A loop tyrosine of the minor capsid protein, the target, lay against both contacting helices of a 92-residue minibinder. All structures and binding effects described here were predicted by a model and are not experimental findings.

Target sequence: MRYNKRVSFSKETKGSYNPKTSKYDVKEQVYNEVPCNISPLSPQRTNLEYGDVTKDINVIRLNGYFEPQVTHAYIKGVKHIITKRIDYEHDTVFYAEEVK

Starting binder: GRREFRRLFRRQRREFRRRMRRARRRYEPLLNEDQLEEYLDVEEYIRRDFRVLEERLGGSNLSLSEKEDQFDAFLDLMEFKLEDFVEELQEQ

Modelled complex:
């Protein structure tokens, strides 16, 4: 029940420069369908931590330590940037802001 | 300063204890004797993790704001874990 949501993670890194596009390519590693708990960060906490009550921040809680380093999270297919990661003794918590 | 860090740690310790007491008052009436014993074991596990968090933050060079953020996130995680544990016991 409690870890009844699923999140997918990716690690995006800058790849080689592509002269055809005048941009750097993106390399991506993906970790699909990780069990989690997700809840929105309250407006009070959002203002305190980000200085902006209008930001949409999701708190993603994993049961146990999540070893991979990741940069993005997908919740129901919606891309988020991971803005903060906290590793507790027996848990990993991510803060993620929706990309648009 | 050092005085501001000591006040933060003292406040967070107080808040941790308050939330643990509130949770126990809410959930204890829902539990039989065996379930309560398991709940108290989960409480002790959480208290140990809180002490580890205090030690880690006390030894870190994180800002006051960053330390406060980590405490606040831990307190929310603790409340979720206690709620989740009780819901699991009641589904047995």
């Amino acid at each position: 029940m409690r870890y009844n949501k699923r999140v997918s993670f990716s690690k995006e890194t800058k790849g080689s420069y592509n002269p055809k596009t005048s941009k750097y390519d993106v390399k991506e590693q993906v970790y699909n369908e990780v069990p989690c708990n997700i809840s929105p960060l309250s407006p009070q906490r959002t203002n305190l931590e980000y200085g902006d009550v209008t930001k949409d921040i999701n708190v993603i809680r994993l049961n146990g330590y999540f070893e991979p380093q990741v940069t993005h999270a997908y919740i129901k297919g919606v891309k988020h940037i991971i803005t903060k990661r906290i590793d507790y003794e027996h848990d990993t918590v991510f803060y993620a802001e929706e990309v648009k | 300063g050092r005085r501001e860090f000591r006040r933060l740690f003292r406040r967070q310790r107080r808040e941790f204890r308050r939330r643990m007491r509130r949770a126990r008052r809410r959930y204890e009436p829902l539990l039989n004797e065996d379930q309560l014993e398991e709940y108290l074991d989960v409480e002790e596990y959480i208290r140990r993790d809180f002490r580890v968090l205090e030690e880690r933050l006390g030894g870190s060079n994180l800002s006051l704001s960053e330390k406060e953020d980590q405490f606040d996130a831990f307190l929310d995680l603790m409340e979720f874990k206690l709620e989740d544990f009780v819901e699991e016991l009641q589904e047995q």

That tyrosine, Tyr88, met binder Leu53 on helix 2 and Gln70, Phe74 and Leu77 on helix 3. Helix 2 followed the target's Tyr88 to His90 loop, while helix 3 stretched from target Lys84 and Glu49, past Arg61, to Arg2 and Tyr3 near the N-terminus. Each candidate was made from and compared with the reference, meaning the best design so far, initially the starting binder.

## Candidate 1

L77D+E88W gave much lower predicted affinity. In helix 3, Leu77 had rested against target Arg61, Tyr88 and Asp91, while Glu88 only grazed target Arg2. The mutant could not be placed reliably on the target. Trading a hydrophobic side chain for a carboxylate beside Asp91 was a plausible cause, though neither mutation was tested alone.

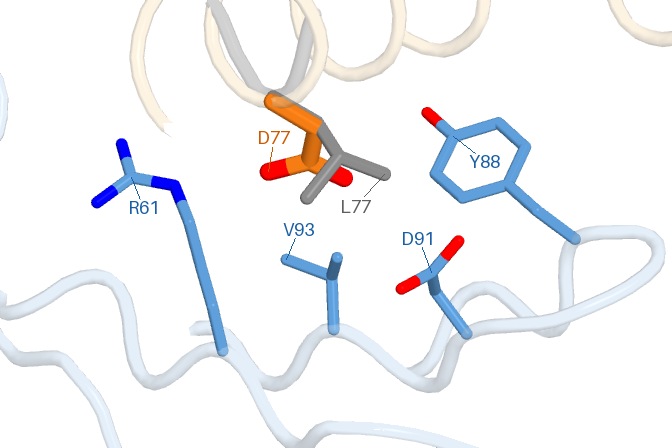
L77D overlaid on the reference pose near target Arg61, Tyr88, Asp91 and Val93, with the old side chain gray, the new one orange and target residues blue. Here and below, any dashes link polar atoms that lie close in one sampled model; the text follows the consensus of the predictions, so the two can differ.

## Candidate 2

Y45F+D69E+E88D was computed to be strongly favorable. In helix 2, Tyr45 had hydrogen-bonded to target His90, whereas Phe45 made no consistent contact. In helix 3, the longer Glu69 kept the salt bridge to target Lys84 and added packing against target Glu49, despite their like charges. Asp88 brushed target Met1 instead of Arg2. The extra reach at 69 may have helped, but its share could not be separated. All three mutations were carried forward in the new reference.

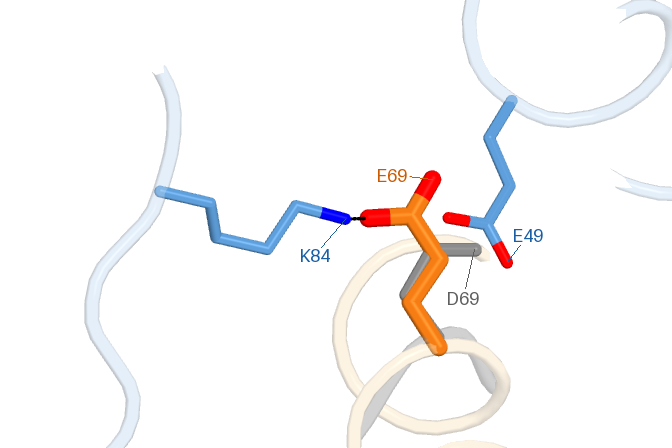
D69E beside target Glu49 and Lys84.

## Candidate 3

With S65A+F80W, both in helix 3, predicted affinity was higher. Position 65 had no lasting target contact before or after. Phe80 had lain against target Tyr3 and Asn37, and Trp80 kept both while also reaching Met1 and Arg61. Binder Val52 gained packing against target Glu89. The larger indole probably covered the patch more fully, although alanine's preference for helices could also have contributed. This candidate became the reference.

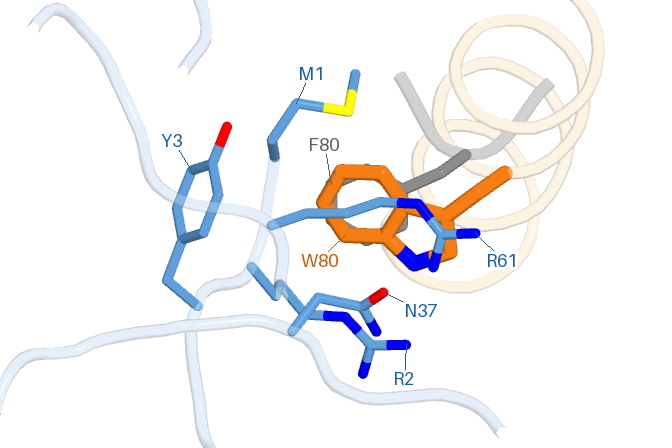
F80W among target Met1, Arg2, Tyr3, Asn37 and Arg61.

## Candidate 4

Predicted affinity was far lower for D84E+E91S, late in helix 3. Asp84 had held target Arg2 through a salt bridge and a backbone hydrogen bond, but Glu84 merely grazed target Asn63. Ser91 gave up another salt bridge to Arg2, and binder Trp80 lost target Tyr3. Releasing Arg2 likely explained the drop, and the reference was kept.

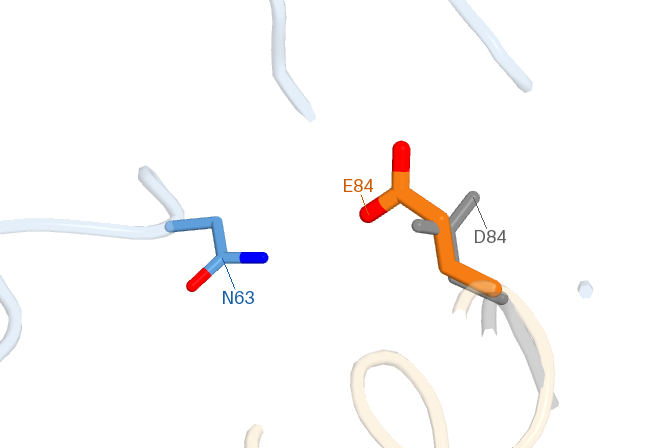
D84E near target Asn63, with the old binder superimposed on the new pose.

## Candidate 5

F45N+R56I+W80E was computed to be very unfavorable. In the reference, helix 2 residue Phe45 had settled against target His90, Arg56 skimmed the same loop, and Trp80 covered the patch around target Tyr3. No dependable bound structure emerged, so the loss of aromatic packing was only a likely explanation.

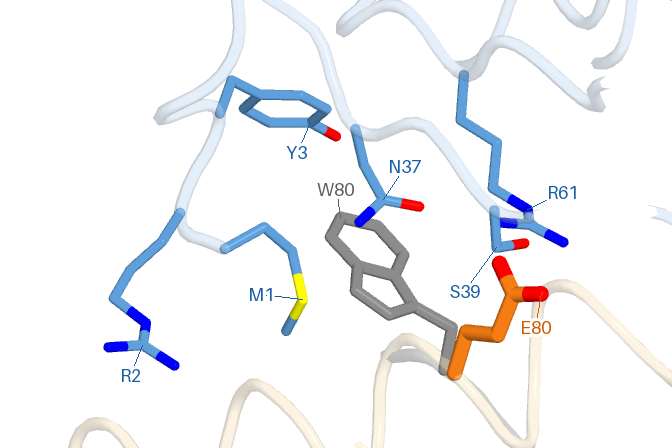
W80E overlaid on the reference pose near target Met1, Tyr3, Asn37 and Arg61.

## Candidate 6

R56K+A73P+W80M led to much lower predicted affinity. Yet Met80 kept the tryptophan's partners, Lys56 hydrogen-bonded to the backbone of target Asp87, and Pro73 touched target Tyr88 as well as Tyr95. Proline lacks a backbone NH and may have distorted helix 3. In keeping with that, binder Asp76 switched from target Arg45 to Arg61, and binder Leu77 lost its contact with Arg61.

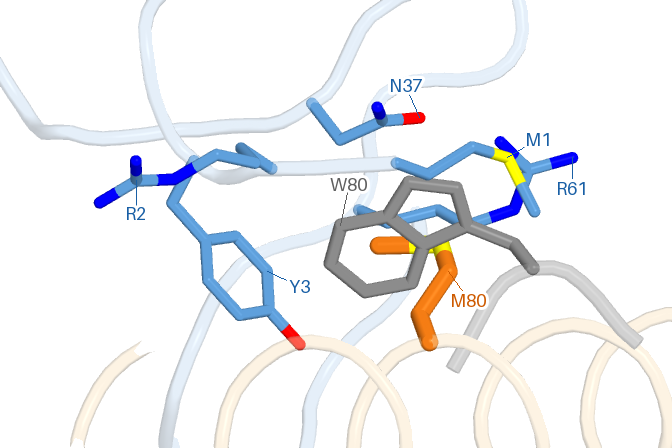
W80M with target Met1, Arg2, Tyr3, Asn37 and Arg61.

## Candidate 7

For W80D+D88E+E91S, predicted affinity was lower. Asp80 formed a salt bridge with target Arg61 and a hydrogen bond with Ser39, but no longer covered Met1, Tyr3 or Asn37. Binder Glu88 loosened its contact with target Arg2, and Ser91 lost that contact altogether. The new polar bonds apparently did not repay these losses.

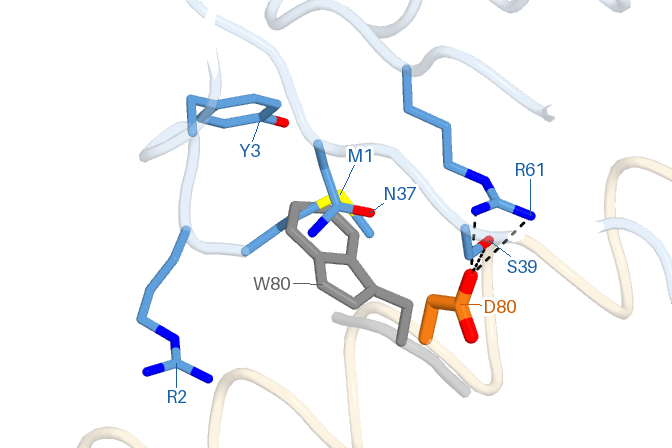
W80D with target residues including Tyr3, Asn37, Ser39 and Arg61.

## Candidate 8

The pair W80D+D84E was computed to be strongly unfavorable. Asp80 again exchanged broad packing for a salt bridge to target Arg61. Glu84 kept the hydrogen bond to the backbone of target Arg2 and added one to Asn37, but lost its salt bridge, while binder Asp88 gained one with Arg2. The drop exceeded that of candidate 7, suggesting that side-chain length mattered at 84.

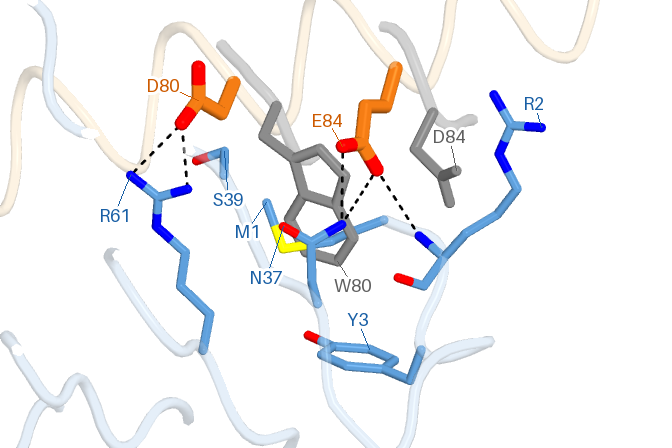
W80D+D84E facing target Met1, Arg2, Asn37 and Arg61.

## Candidate 9

Much lower predicted affinity followed V42N+E69K+K81R. Val42 in helix 2 had scarcely reached target Met1, while Glu69 and Lys81 in helix 3 had paired with target Lys84 and Asp91, respectively. The mutant's placement was uncertain. Reversing the charge at 69 could have turned attraction to Lys84 into repulsion, and the bulkier Arg81 may have fitted poorly.

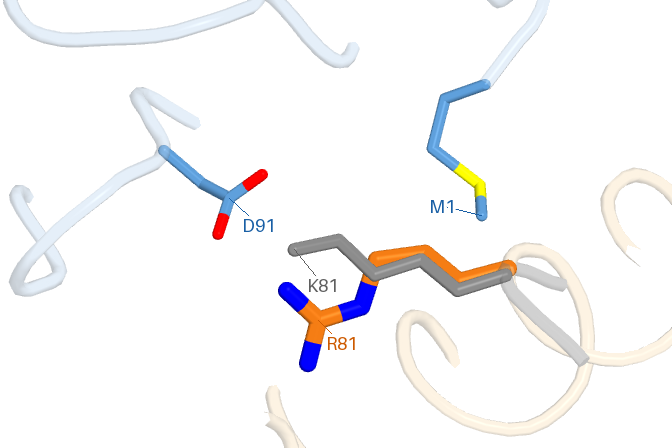
K81R overlaid on the reference pose beside target Met1 and Asp91.

## Candidate 10

Q70R+W80D+K81R, all in helix 3, was computed to be highly unfavorable. Gln70 had lain against target Ile86, with its backbone hydrogen-bonded to Tyr88, and binder Trp80 and Lys81 had both touched target Met1. No trustworthy complex was obtained. Disturbing the middle of the interface together with the N-terminal patch may have removed too much support.

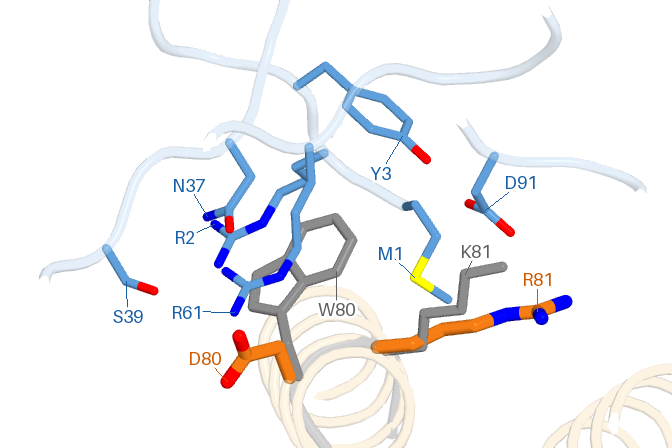
W80D+K81R overlaid on the reference pose near target Met1, Tyr3, Arg61 and Asp91.

## Candidate 11

R56H+D84E left predicted affinity far lower. His56 lost the faint contacts that Arg56 had made around target Tyr88, and Glu84 retained only a trace of the aspartate's hold on target Arg2. The binder shifted, its Glu87 losing a salt bridge to Arg2 and its Asp88 hydrogen-bonding to the backbone of target Met1. Again, an extra methylene at 84 seemed to misplace the charge.

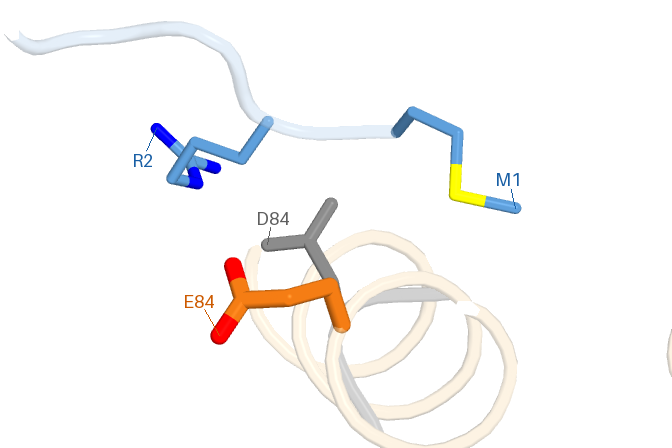
D84E next to target Met1 and Arg2.

## Candidate 12

The computed effect of A73V+W80F+L82Y was very unfavorable. Val73 met target Ile86, Tyr88 and Val93 in place of Tyr95, and Phe80 fell short of target Met1 and Arg61. Position 82 stayed out of the interface. Binder Asp84 lost its salt bridge to target Arg2, although binder Glu83 gained one. The smaller ring, or a branched valine nudging helix 3, could have been responsible.

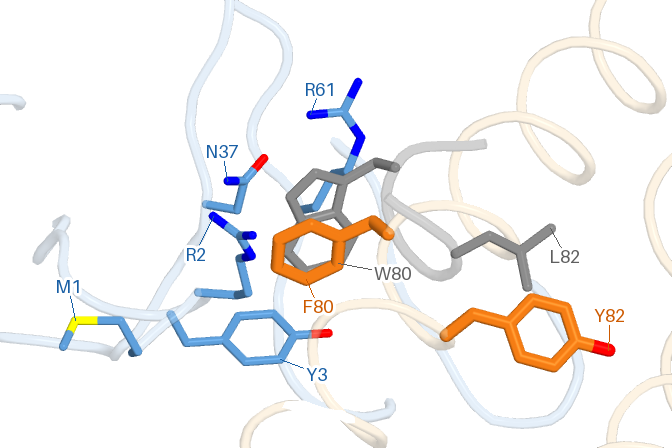
W80F+L82Y with target Met1, Arg2, Tyr3, Asn37 and Arg61.

## Candidate 13

Predicted affinity was much lower with D49Y+E69D+W80S. Asp49 in helix 2 had hydrogen-bonded to target His90, and the other mutations shortened side chains that had reached target Lys84 and the Tyr3 patch. Serine could hardly replace an indole's surface, but without a credible bound arrangement the cause remained open.

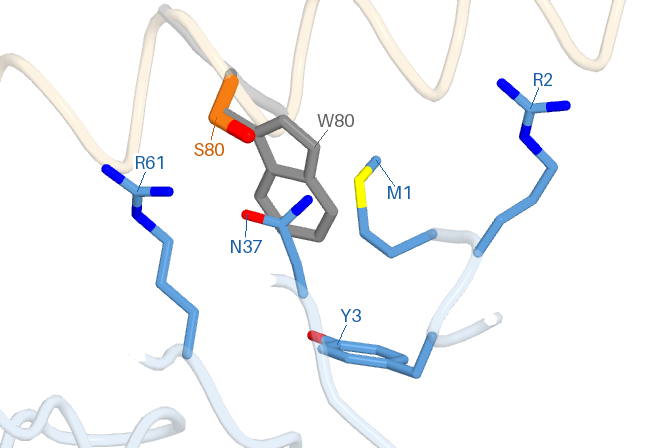
W80S overlaid on the reference pose by target Met1, Tyr3, Asn37 and Arg61.

## Candidate 14

A73E+F74L+L77R was computed to be strongly unfavorable. The original residues formed a hydrophobic face on helix 3, with Ala73 against target Tyr95 and both Phe74 and Leu77 against target Tyr88. The mutant had no well-defined binding position. Burying charges there would probably be costly, a reading that also fitted the aspartate at 77 in candidate 1.

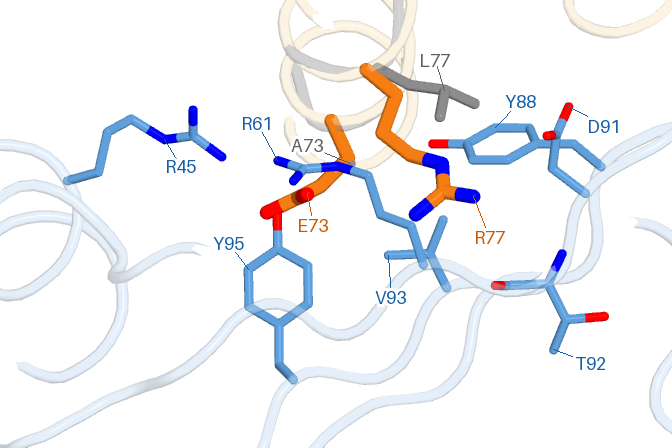
L77R+A73E overlaid on the reference pose near target Arg61, Tyr88, Asp91 and Tyr95.

## Candidate 15

W80Y+D84Q had far lower predicted affinity than the reference. Tyr80 stayed against target Tyr3 and Asn37 and hydrogen-bonded to the Arg2 backbone, but missed Met1 and Arg61. Neutral Gln84 still touched target Arg2, without the salt bridge or hydrogen bond, and binder Lys81 lost target Met1. Both ring size and charge may have mattered.

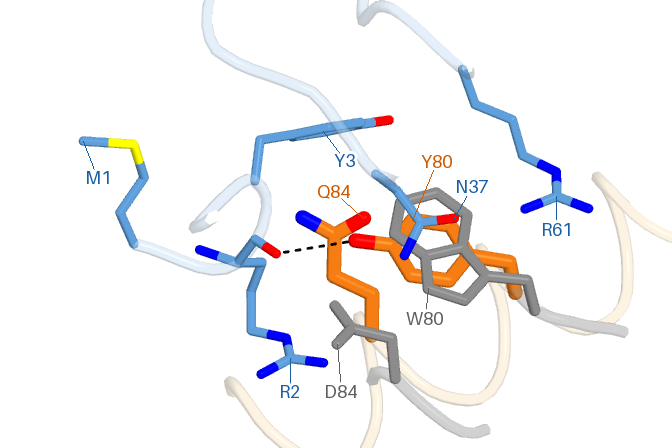
W80Y+D84Q among target Met1, Arg2, Tyr3, Asn37 and Arg61.

## Candidate 16

Together, F45N+D49S+E69Q were computed to be very unfavorable. Asn45 and Ser49 both left target His90, with Ser49 hydrogen-bonding to target Glu89 instead. Gln69 hydrogen-bonded to target Glu49 and Lys84 but could not form the salt bridge. Easing repulsion near target Glu49 and Asp91 seemingly counted for less than the lost His90 contacts and ion pair.

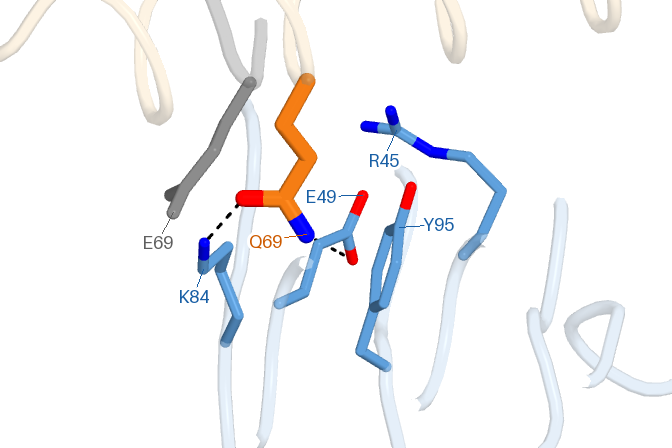
E69Q with target Arg45, Glu49, Lys84 and Tyr95.

## Candidate 17

R56I+Q70S+K81Q brought much lower predicted affinity. Arg56 had only skimmed the target, whereas Gln70 had packed against target Ile86 and Lys81 had paired with target Asp91. The new contacts could not be reliably modelled, but a shorter residue at 70 and an uncharged one at 81 would be expected to weaken those interactions.

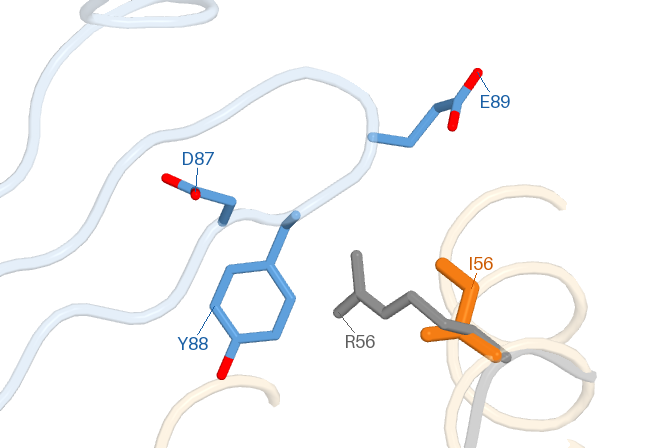
R56I overlaid on the reference pose beside target Asp87, Tyr88 and Glu89.

## Candidate 18

D72W+W80Q+D84T, in helix 3, was computed to be unfavorable. Trp72 lay against target Arg45, as Asp72 had, without placing a negative charge near target Glu49. Gln80 kept target Met1 and Arg61 but lost Tyr3 and Asn37. Thr84 preserved the packing on target Met1 and Arg2 without the polar bonds, and binder Asp88 replaced Glu87 as a partner for Arg2. Retained packing and reduced repulsion may have limited the loss.

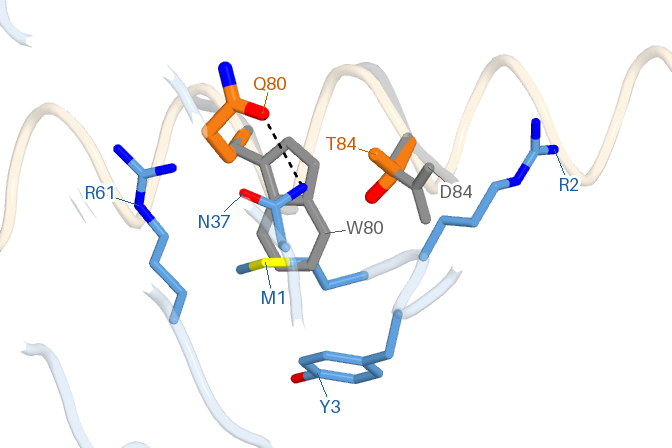
W80Q+D84T facing target Met1, Arg2, Tyr3, Asn37 and Arg61.

## Candidate 19

F45Y+E69D+W80F restored three starting residues, and predicted affinity was far lower. Tyr45 made no stable contact with target His90. Asp69 remained near the like-charged target Glu49 with no salt bridge to Lys84, and neither Phe80 nor binder Lys81 reached target Met1. This supported the earlier mutations as a group without singling one out.

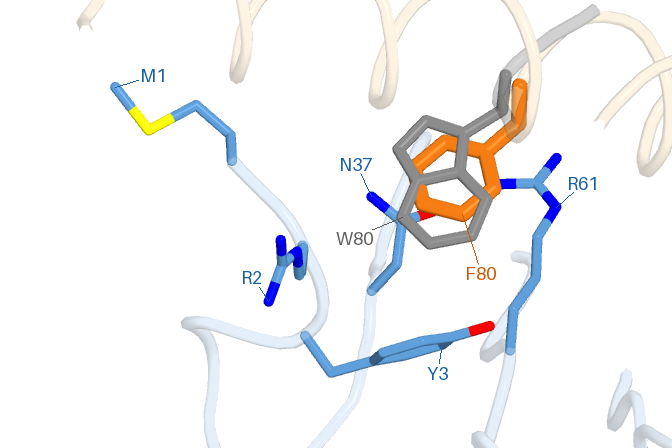
W80F beside target Met1, Arg2, Tyr3, Asn37 and Arg61.

## The resulting design

Candidate 3 was the best overall. It carried Y45F+S65A+D69E+F80W+E88D, with a confidently modelled interface and much higher predicted affinity than the starting binder.

Final sequence: GRREFRRLFRRQRREFRRRMRRARRRYEPLLNEDQLEEYLDVEEFIRRDFRVLEERLGGSNLSLAEKEEQFDAFLDLMEWKLEDFVEDLQEQ

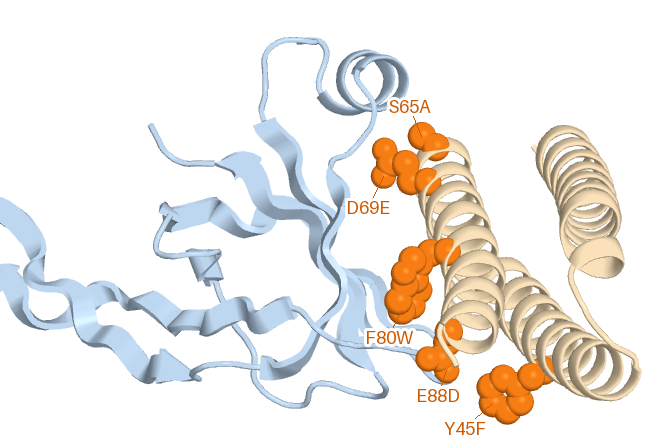
The final complex, with the target pale blue, the binder pale orange and side chains that differ from the start as orange spheres.

Because mutations always came in groups, the preferences at single positions were inferences. At the center, the predictions favored an uncharged binder face, with Leu53, Gln70, Phe74 and Leu77 around target Tyr88 and a small Ala73 against target Tyr95. At 80 they favored tryptophan, broad enough to span target Met1, Tyr3, Asn37 and Arg61. Every candidate that replaced it had lower predicted affinity.

Around that core, they favored well-placed charges: a short aspartate at 84 for target Arg2, backed by binder Glu87 and Glu91, a longer glutamate at 69 for target Lys84, Asp76 for target Arg45 and Lys81 for target Asp91. On helix 2, the preferred design kept Phe45 and Asp49 against target His90. The predictions argued against charges at 73 or 77, proline or valine at 73, smaller residues at 80, a longer or neutral residue at 84, and removing or reversing the charge at 69.